# A nanobody against a Streptomyces monooxygenase

## The starting design

The starting design is a nanobody that sits across two helices and a loop of its target, an antibiotic biosynthesis monooxygenase from Streptomyces. All structures here are computed rather than measured, as is every judgment that a change strengthens, weakens or preserves binding.

Target sequence: MHAVIGVWSMDESRHEEQMRTLRGRIVPEVSALPGLAAAYCAHDPETGKYHTTVVFADESSAAGFKQYLEGQSQAAAQAGVTADTLALAEVVAATAPEGEQQS

Starting nanobody: EVQLVESGGGLVQAGESLRLSCAASGSIVEFLAVGWYRQPPGKQREGVAAILTSGPPFYAESVKGRFAISKANAKNTVYLQMNSLRPEDTAVYYCKVSRGVGEYWGQGTQVTVSS

Predicted complex (target, then binder):
């Protein structure tokens, strides 16, 4: 599995518009992506930044999504959203069922 | 109030092609995302192909290079061209469109690929 991990800065004066876009367009679009395993968008109230983790079954799906996001950077900036970081990462560990984490 | 009607399914031999259609009661260009899903026998529904608001189409790895999603705005229709079909492509195929917070699904069309 591979993930696209992002840290995003948002213009807080446009928060409601951005949340409407997130829930009304982005979540449905990401939900339609082939190979999607899980996706989370979390708000850090201490920094005001958003953190995204979008997990795919294979590297090529994750890489394609990262390229898609990079292609959206100008449109996102016009909506007051910029990527501080955007990384393609391999999932190397996950929470295991009870009793399976042995060292 | 969006209604979706899939068509074009059927029984074909391995290696043949089919073209699925999904006709919508409204303009497809007003939708934020359009996609095709399939449910193989005894398995969960899985994503096959999608078109987002911009950028290239997305495909499941198992269908890349064989399937092509497209839309015809003037006909309010989404297509899935399925080439080089394999028995593993046997499934009920569903179209989905998203409009704002609403999601709309078709009833499904059966595709059966025999060896």
């Amino acid at each position: 599995m591979h993930a696209v991990i992002g840290v995003w800065s948002m213009d807080e004066s446009r928060h409601e518009e951005q949340m409407r876009t997130l829930r009304g367009r982005i979540v449905p679009e990401v939900s339609a992506l082939p190979g999607l395993a899980a996706a989370y968008c979390a708000h850090d109230p201490e920094t005001g930044k958003y953190h995204t983790t979008v997990v795919f079954a294979d590297e090529s799906s994750a890489a394609g999504f990262k390229q898609y996001l990079e292609g959206q950077s100008q449109a996102a900036a016009q909506a007051g959203v910029t990527a501080d970081t955007l990384a393609l990462a391999e999932v190397v560990a996950a929470t295991a069922p009870e009793g399976e984490q042995q060292s | 109030e969006v209604q979706l009607v899939e068509s074009g399914g059927g029984l074909v031999q391995a290696g043949e092609s089919l073209r699925l259609s999904c006709a919508a009661s409204g303009s497809i260009v007003e939708f934020l995302a359009v996609g095709w899903y399939r449910q193989p026998p005894g398995k969960q529904r899985e994503g096959v192909a999608a078109i987002l608001t911009s950028g290239p189409p997305f495909y499941a790895e198992s269908v890349k290079g064989r399937f092509a999603i497209s839309k015809a705005n003037a006909k309010n229709t989404v297509y899935l061209q399925m080439n080089s079909l394999r028995p593993e492509d046997t499934a009920v195929y569903y179209c989905k469109v998203s409009r704002g917070v609403g999601e709309y699904w078709g009833q499904g069309t059966q595709v059966t690929v025999s060896s």

Numbering runs sequentially along each chain, not by an antibody scheme.

The binder's CDR2 makes much of the contact. Its Leu52 and Phe58 cover the target's Leu33 and Tyr68, while its Thr53 hydrogen-bonds to the target's Glu29. CDR1 rests on the target's Arg25 and Glu29, and the framework reaches target residues Ser31, Ala32 and Ser60.

## Asparagine in place of Ser98

The binder's Ser98, in CDR3, only grazes the target's Pro28. The substitution is predicted to enhance affinity, and this variant becomes the best design so far. Asparagine hydrogen-bonds to the target's Ser31 and Pro28 backbone, probably because its amide reaches partners that serine cannot.

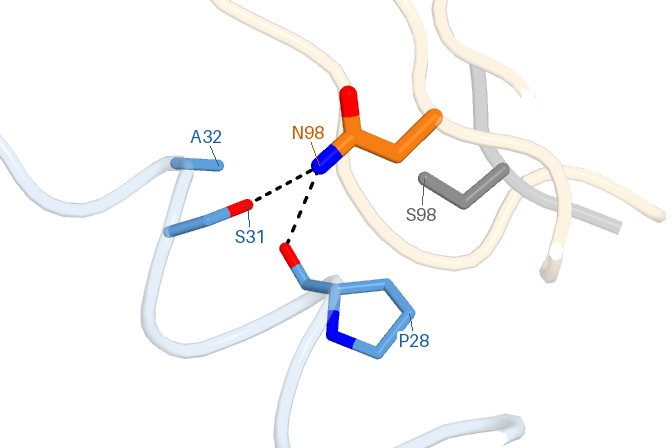
Asparagine in place of Ser98 near Pro28, Ser31 and Ala32, with the old side chain gray, the new one orange and target residues blue. The close-ups each come from a single predicted structure, whose polar contacts are dashed; the discussion ignores those that don't recur across predictions.

## Tryptophan in place of Phe58

The binder's Phe58 lies against the target's Leu33, Pro34 and Tyr68. This variant is flagged as probably far looser than the best design so far, and is dropped. No reliable bound arrangement emerges, perhaps because the double ring is too large for the site.

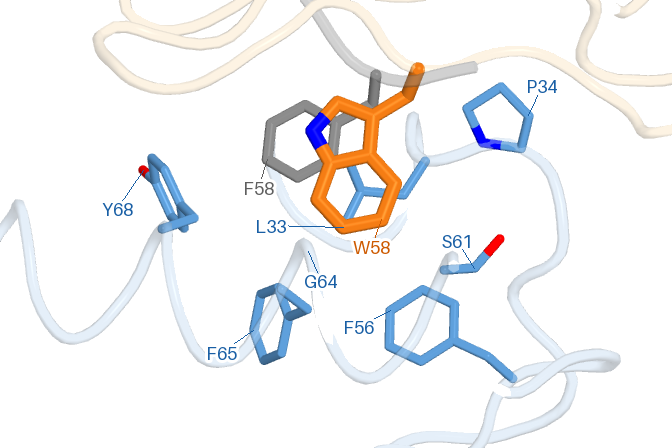
Tryptophan in place of Phe58, near the target's Leu33, Pro34, Phe65 and Tyr68.

## Proline in place of Gly100

Gly100, in the binder's CDR3, hardly meets the target's Gly24 and Pro28. The variant's predicted affinity is much higher, so the proline stays. Its ring settles against the target's Gly24, where the lack of a side chain leaves the helix exposed. Proline may also stiffen the binder's loop.

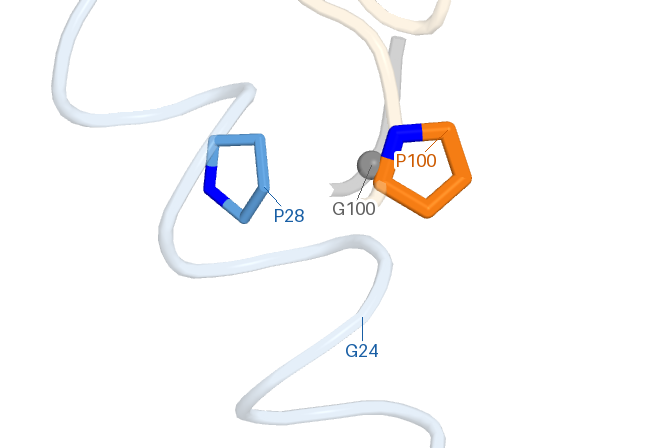
Proline in place of Gly100, beside the target's Gly24 and Pro28.

## Phenylalanine in place of Leu52

The binder's Leu52 nestles among the target's Glu29, Leu33 and Tyr68. After this change, the binder is expected to hold on far more loosely, and leucine is retained. The model finds no convincing placement, which suggests that the ring fits poorly with the binder's present neighboring residues.

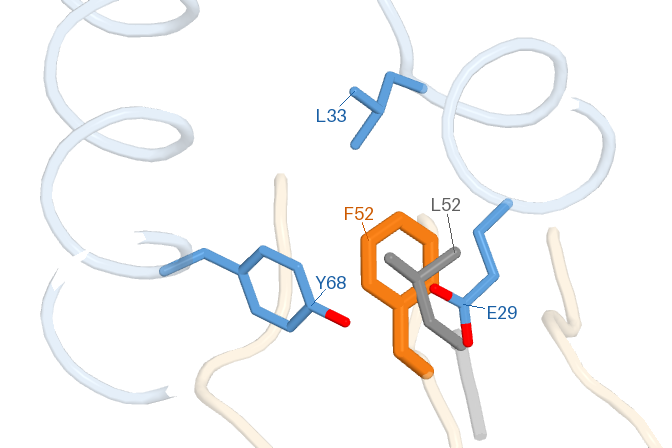
Phenylalanine in place of Leu52, among the target's Glu29, Leu33 and Tyr68.

## Leucine in place of Arg99

The binder's Arg99, in CDR3, just brushes the target's Pro28. For this variant, predicted binding persists essentially unchanged, and arginine stays. Leucine is equally peripheral, so neither side chain seems to contribute much.

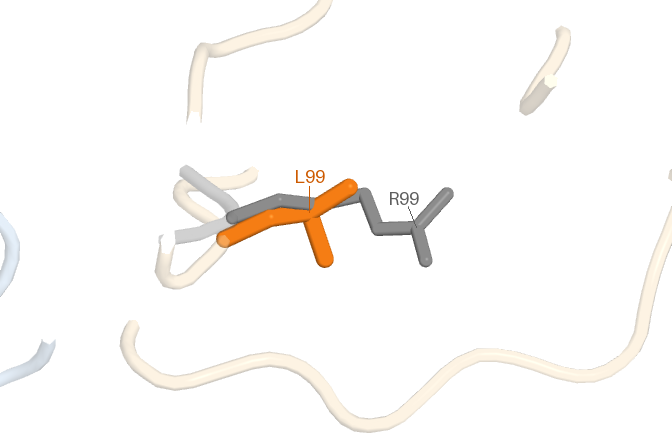
Leucine in place of Arg99, with no target residue close enough to be drawn.

## Methionine in place of Ala50

Ala50, in the binder's CDR2, now touches the target's Pro34. The substitution is predicted to reduce affinity sharply and is discarded. No dependable complex is modelled; a spot that suits a methyl group may have no room for methionine.

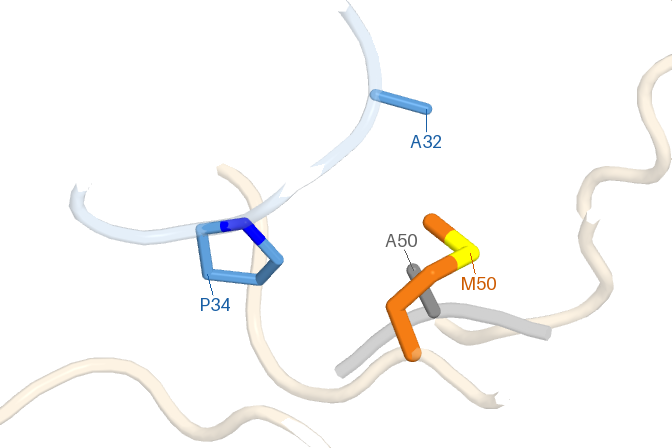
Methionine in place of Ala50, near the target's Ala32 and Pro34.

## Aspartate in place of Asn98

The binder's Asn98 hydrogen-bonds to the target's Ser31 and Pro28 backbone. This variant registers as probably far looser, so asparagine remains. The binder has no well-defined placement. A likely reason is that aspartate, though similar in shape, cannot donate a hydrogen bond to a backbone carbonyl and brings a negative charge beside it.

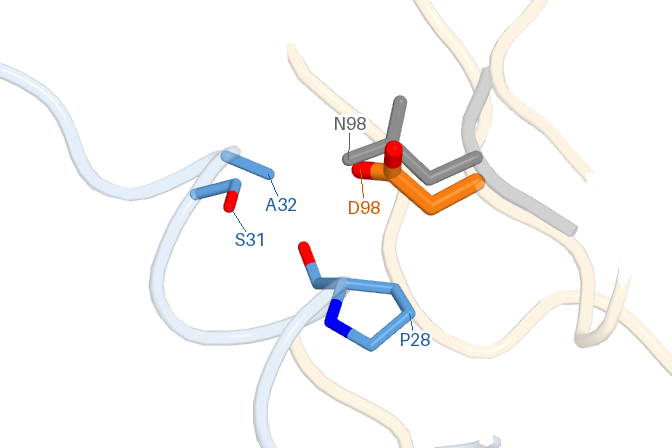
Aspartate in place of Asn98, near the target's Pro28, Ser31 and Ala32.

## Alanine in place of Leu32

Leu32, in the binder's CDR1, leans on the target's Arg25 and Pro28. Computed affinity appears higher than for the best design so far, and alanine is carried forward. It keeps the Pro28 contact, while the binder's Thr53 now meets the target's Arg25 and its Ala50 meets the target's Ala32. The gain may come from this resettling.

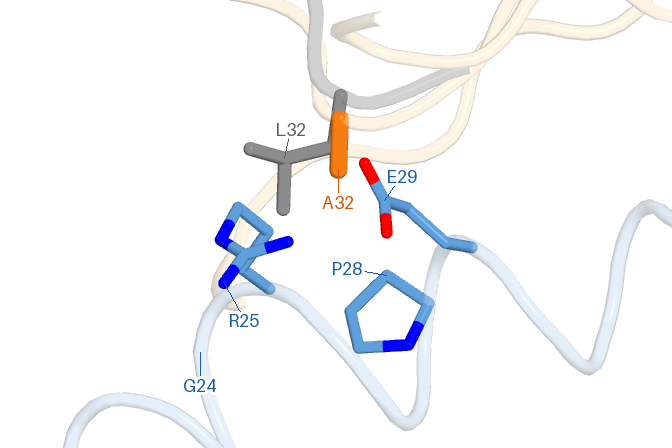
Alanine in place of Leu32, facing the target's Gly24, Arg25, Pro28 and Glu29.

## Alanine in place of Ser54 and isoleucine in place of Phe58

In the binder's CDR2, Ser54 hydrogen-bonds to the target's Gln72, and Phe58 covers the target's Leu33, Pro34 and Tyr68. After both changes, the modelled hold is far looser, and neither is kept. No trustworthy arrangement is found. Losing the hydroxyl, the flat ring or both could be responsible.

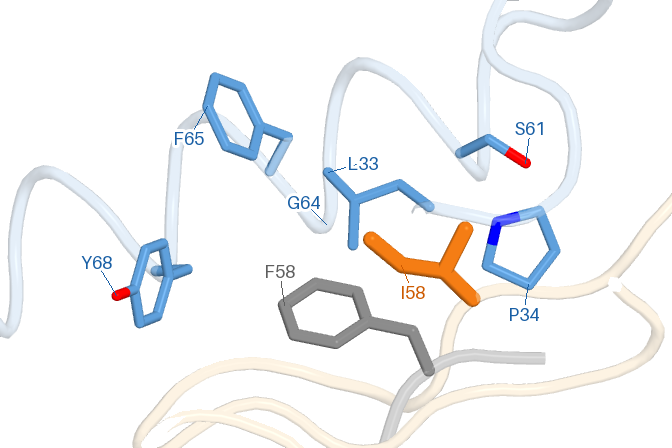
Isoleucine in place of Phe58, near the target's Leu33, Pro34, Phe65 and Tyr68.

## Methionine in place of Phe58

Here the binder's Phe58 is changed alone, at the same patch of target Leu33, Pro34 and Tyr68. Predicted binding deteriorates greatly, so phenylalanine stays. Methionine reaches Leu33 and Tyr68 but not Pro34. The binder's Tyr37 gains a hydrogen bond to the target's Ser31 backbone, and its Glu61 escapes the like charge of the target's Asp58, yet these do not compensate. The patch seems to need phenylalanine's shape as well as its hydrophobicity.

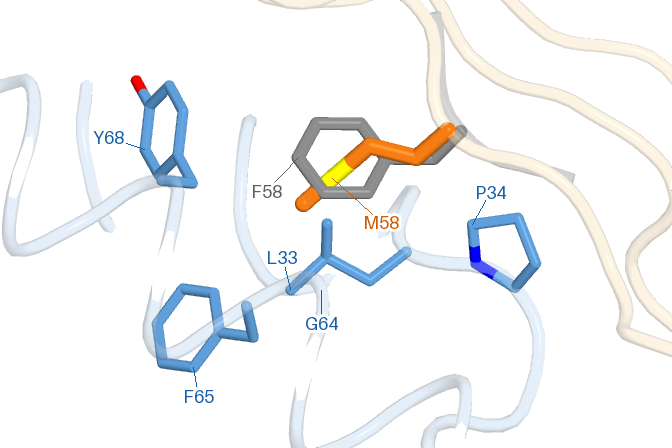
Methionine in place of Phe58, near the target's Leu33, Pro34 and Tyr68.

## Glycine in place of Leu52

The binder's Leu52 still fills the space between the target's Glu29, Leu33 and Tyr68. The substitution is computed to reduce affinity greatly and is set aside. Glycine scarcely reaches Glu29, and contacts shift around it: the binder's Pro56 meets the target's Tyr68, for example, but its Ser54 loses the bond to the target's Gln72. Removing the side chain probably leaves a hydrophobic hollow poorly filled.

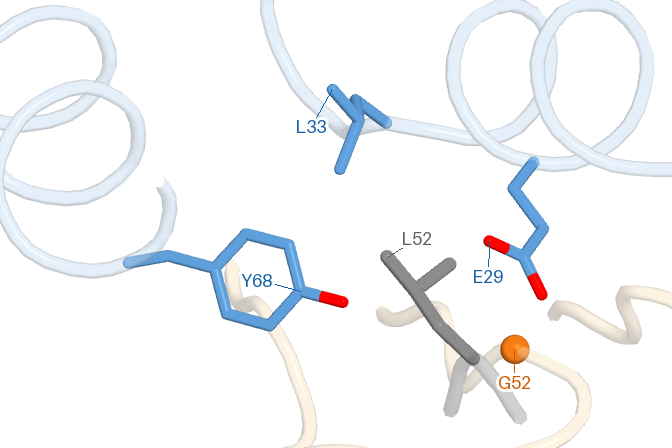
Glycine in place of Leu52, opposite the target's Glu29, Leu33 and Tyr68.

## Isoleucine in place of Ala32 and leucine in place of Arg99

The binder's Ala32 rests on the target's Pro28, which its Arg99 only skims. The pair comes out as probably indistinguishable in affinity from the best design so far, and is not adopted. Isoleucine adds contact with the target's Arg25, while leucine stays marginal. Position 32 apparently tolerates some bulk, so size alone does not explain alanine's earlier advantage.

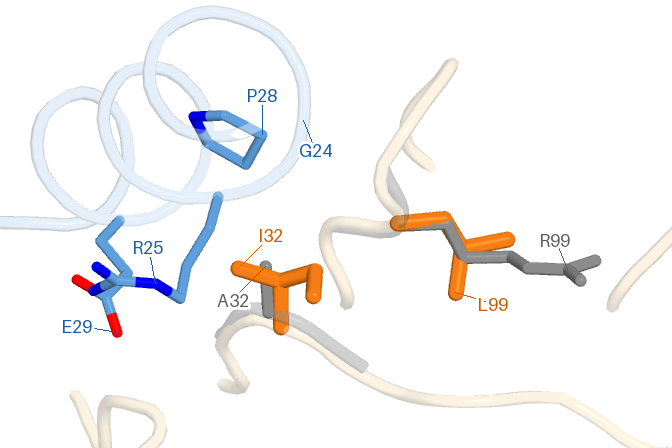
Isoleucine in place of Ala32 and leucine in place of Arg99, with the target's Gly24, Arg25, Pro28 and Glu29.

## Tyrosine in place of Ser54

The binder's Ser54 hydrogen-bonds to the target's Gln72. This variant's predicted affinity is lower, and serine is kept. Tyrosine lies against the target's Arg25 and Gln72 without that bond, and the binder's Thr53 no longer packs against the target's Glu29. The added surface seems a poor trade for a small polar contact.

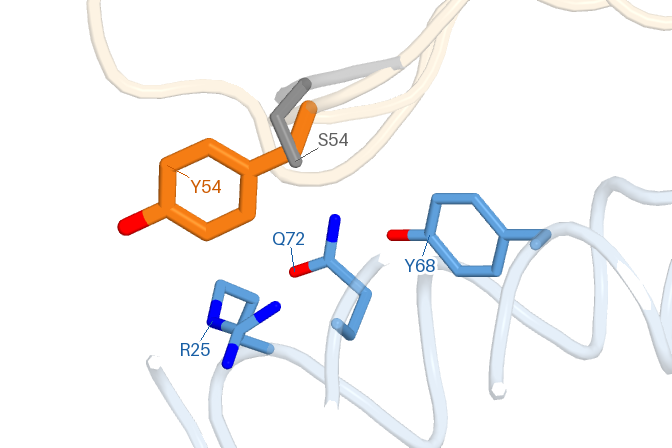
Tyrosine in place of Ser54, near the target's Arg25, Tyr68 and Gln72.

## Phenylalanine in place of Leu52 and alanine in place of Pro56

In the binder's CDR2, Leu52 contacts the target's Glu29, Leu33 and Tyr68, while Pro56 has no lasting partner. After these changes, the binder is expected to hold on more tightly, and both are carried forward.

Phenylalanine keeps leucine's partners, and the new alanine meets the target's Tyr68. The binder's Pro100 gains the target's Pro28 as its Ala32 lets go, and its Thr53 loses some packing. Phenylalanine fared badly here before, so removing proline may let the loop accommodate the ring. However, position 32 has also changed since then, and alanine at 56 is untested alone, so neither change can take the credit.

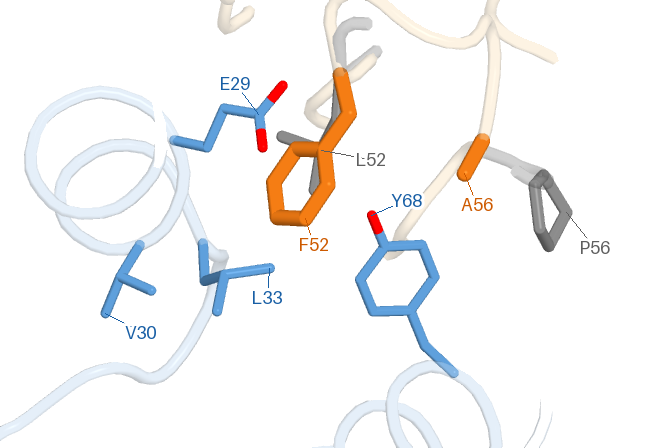
Phenylalanine in place of Leu52 and alanine in place of Pro56, with the target's Glu29, Val30, Leu33 and Tyr68.

## Serine in place of Thr53

The binder's Thr53 hydrogen-bonds to the target's Glu29 through both backbone and side chain. For this variant, predicted binding stays about the same, and threonine remains. Serine preserves the bonding, suggesting that threonine's methyl group matters little.

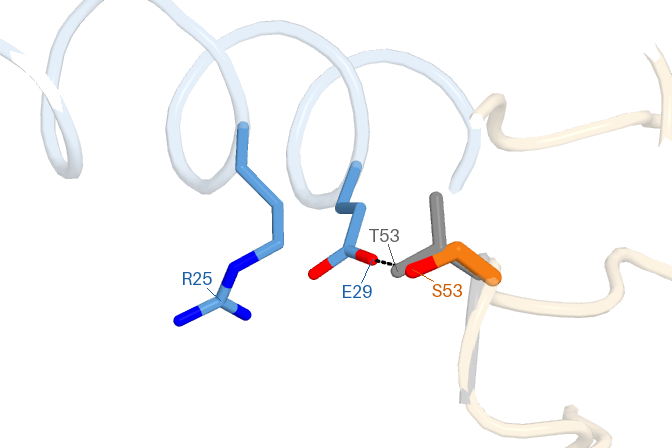
Serine in place of Thr53, near the target's Arg25 and Glu29.

## Alanine in place of Glu103

Glu103, in the binder's CDR3, has no consistent contact with the target. The substitution is predicted to be neutral for affinity and is not kept. Alanine also stays clear of the target, which probably explains the result, although the binder's Phe52 picks up contact with the target's Phe65.

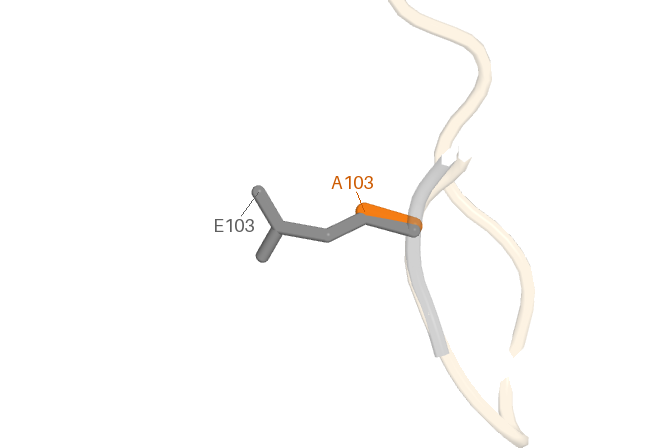
Alanine in place of Glu103, with no target residue close enough to be drawn.

## The final design

The best design overall carries Ala32, Phe52, Ala56, Asn98 and Pro100. It is predicted to bind far better than the starting nanobody, and its interface is modelled with confidence.

Final sequence: EVQLVESGGGLVQAGESLRLSCAASGSIVEFAAVGWYRQPPGKQREGVAAIFTSGAPFYAESVKGRFAISKANAKNTVYLQMNSLRPEDTAVYYCKVNRPVGEYWGQGTQVTVSS

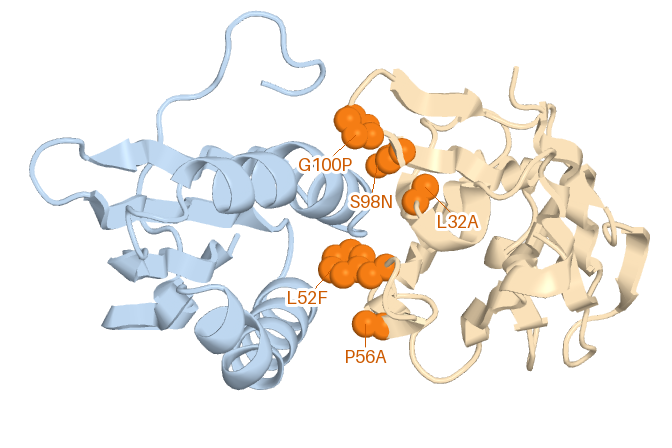
The final complex, with the target pale blue, the binder pale orange and side chains that differ from the start as orange spheres.

## What this target wants

The predictions favor close hydrophobic cover of the target's Leu33 and Tyr68. On the binder, that means phenylalanine at 58 and leucine or phenylalanine at 52, the latter favored only in a design with alanines at 32 and 56.

Along the target's helix from Gly24 to Ala32, they favor proline at binder position 100, a neutral amide at 98 for the Pro28 backbone, and threonine or serine at 53 for Glu29. Alanine suits binder positions 32 and 50, and serine suits 54, while 99 and 103 seem tolerant.

The models argue against aspartate at binder position 98, bulk at 50 or 54, an empty position 52, and larger or nonaromatic replacements at 58.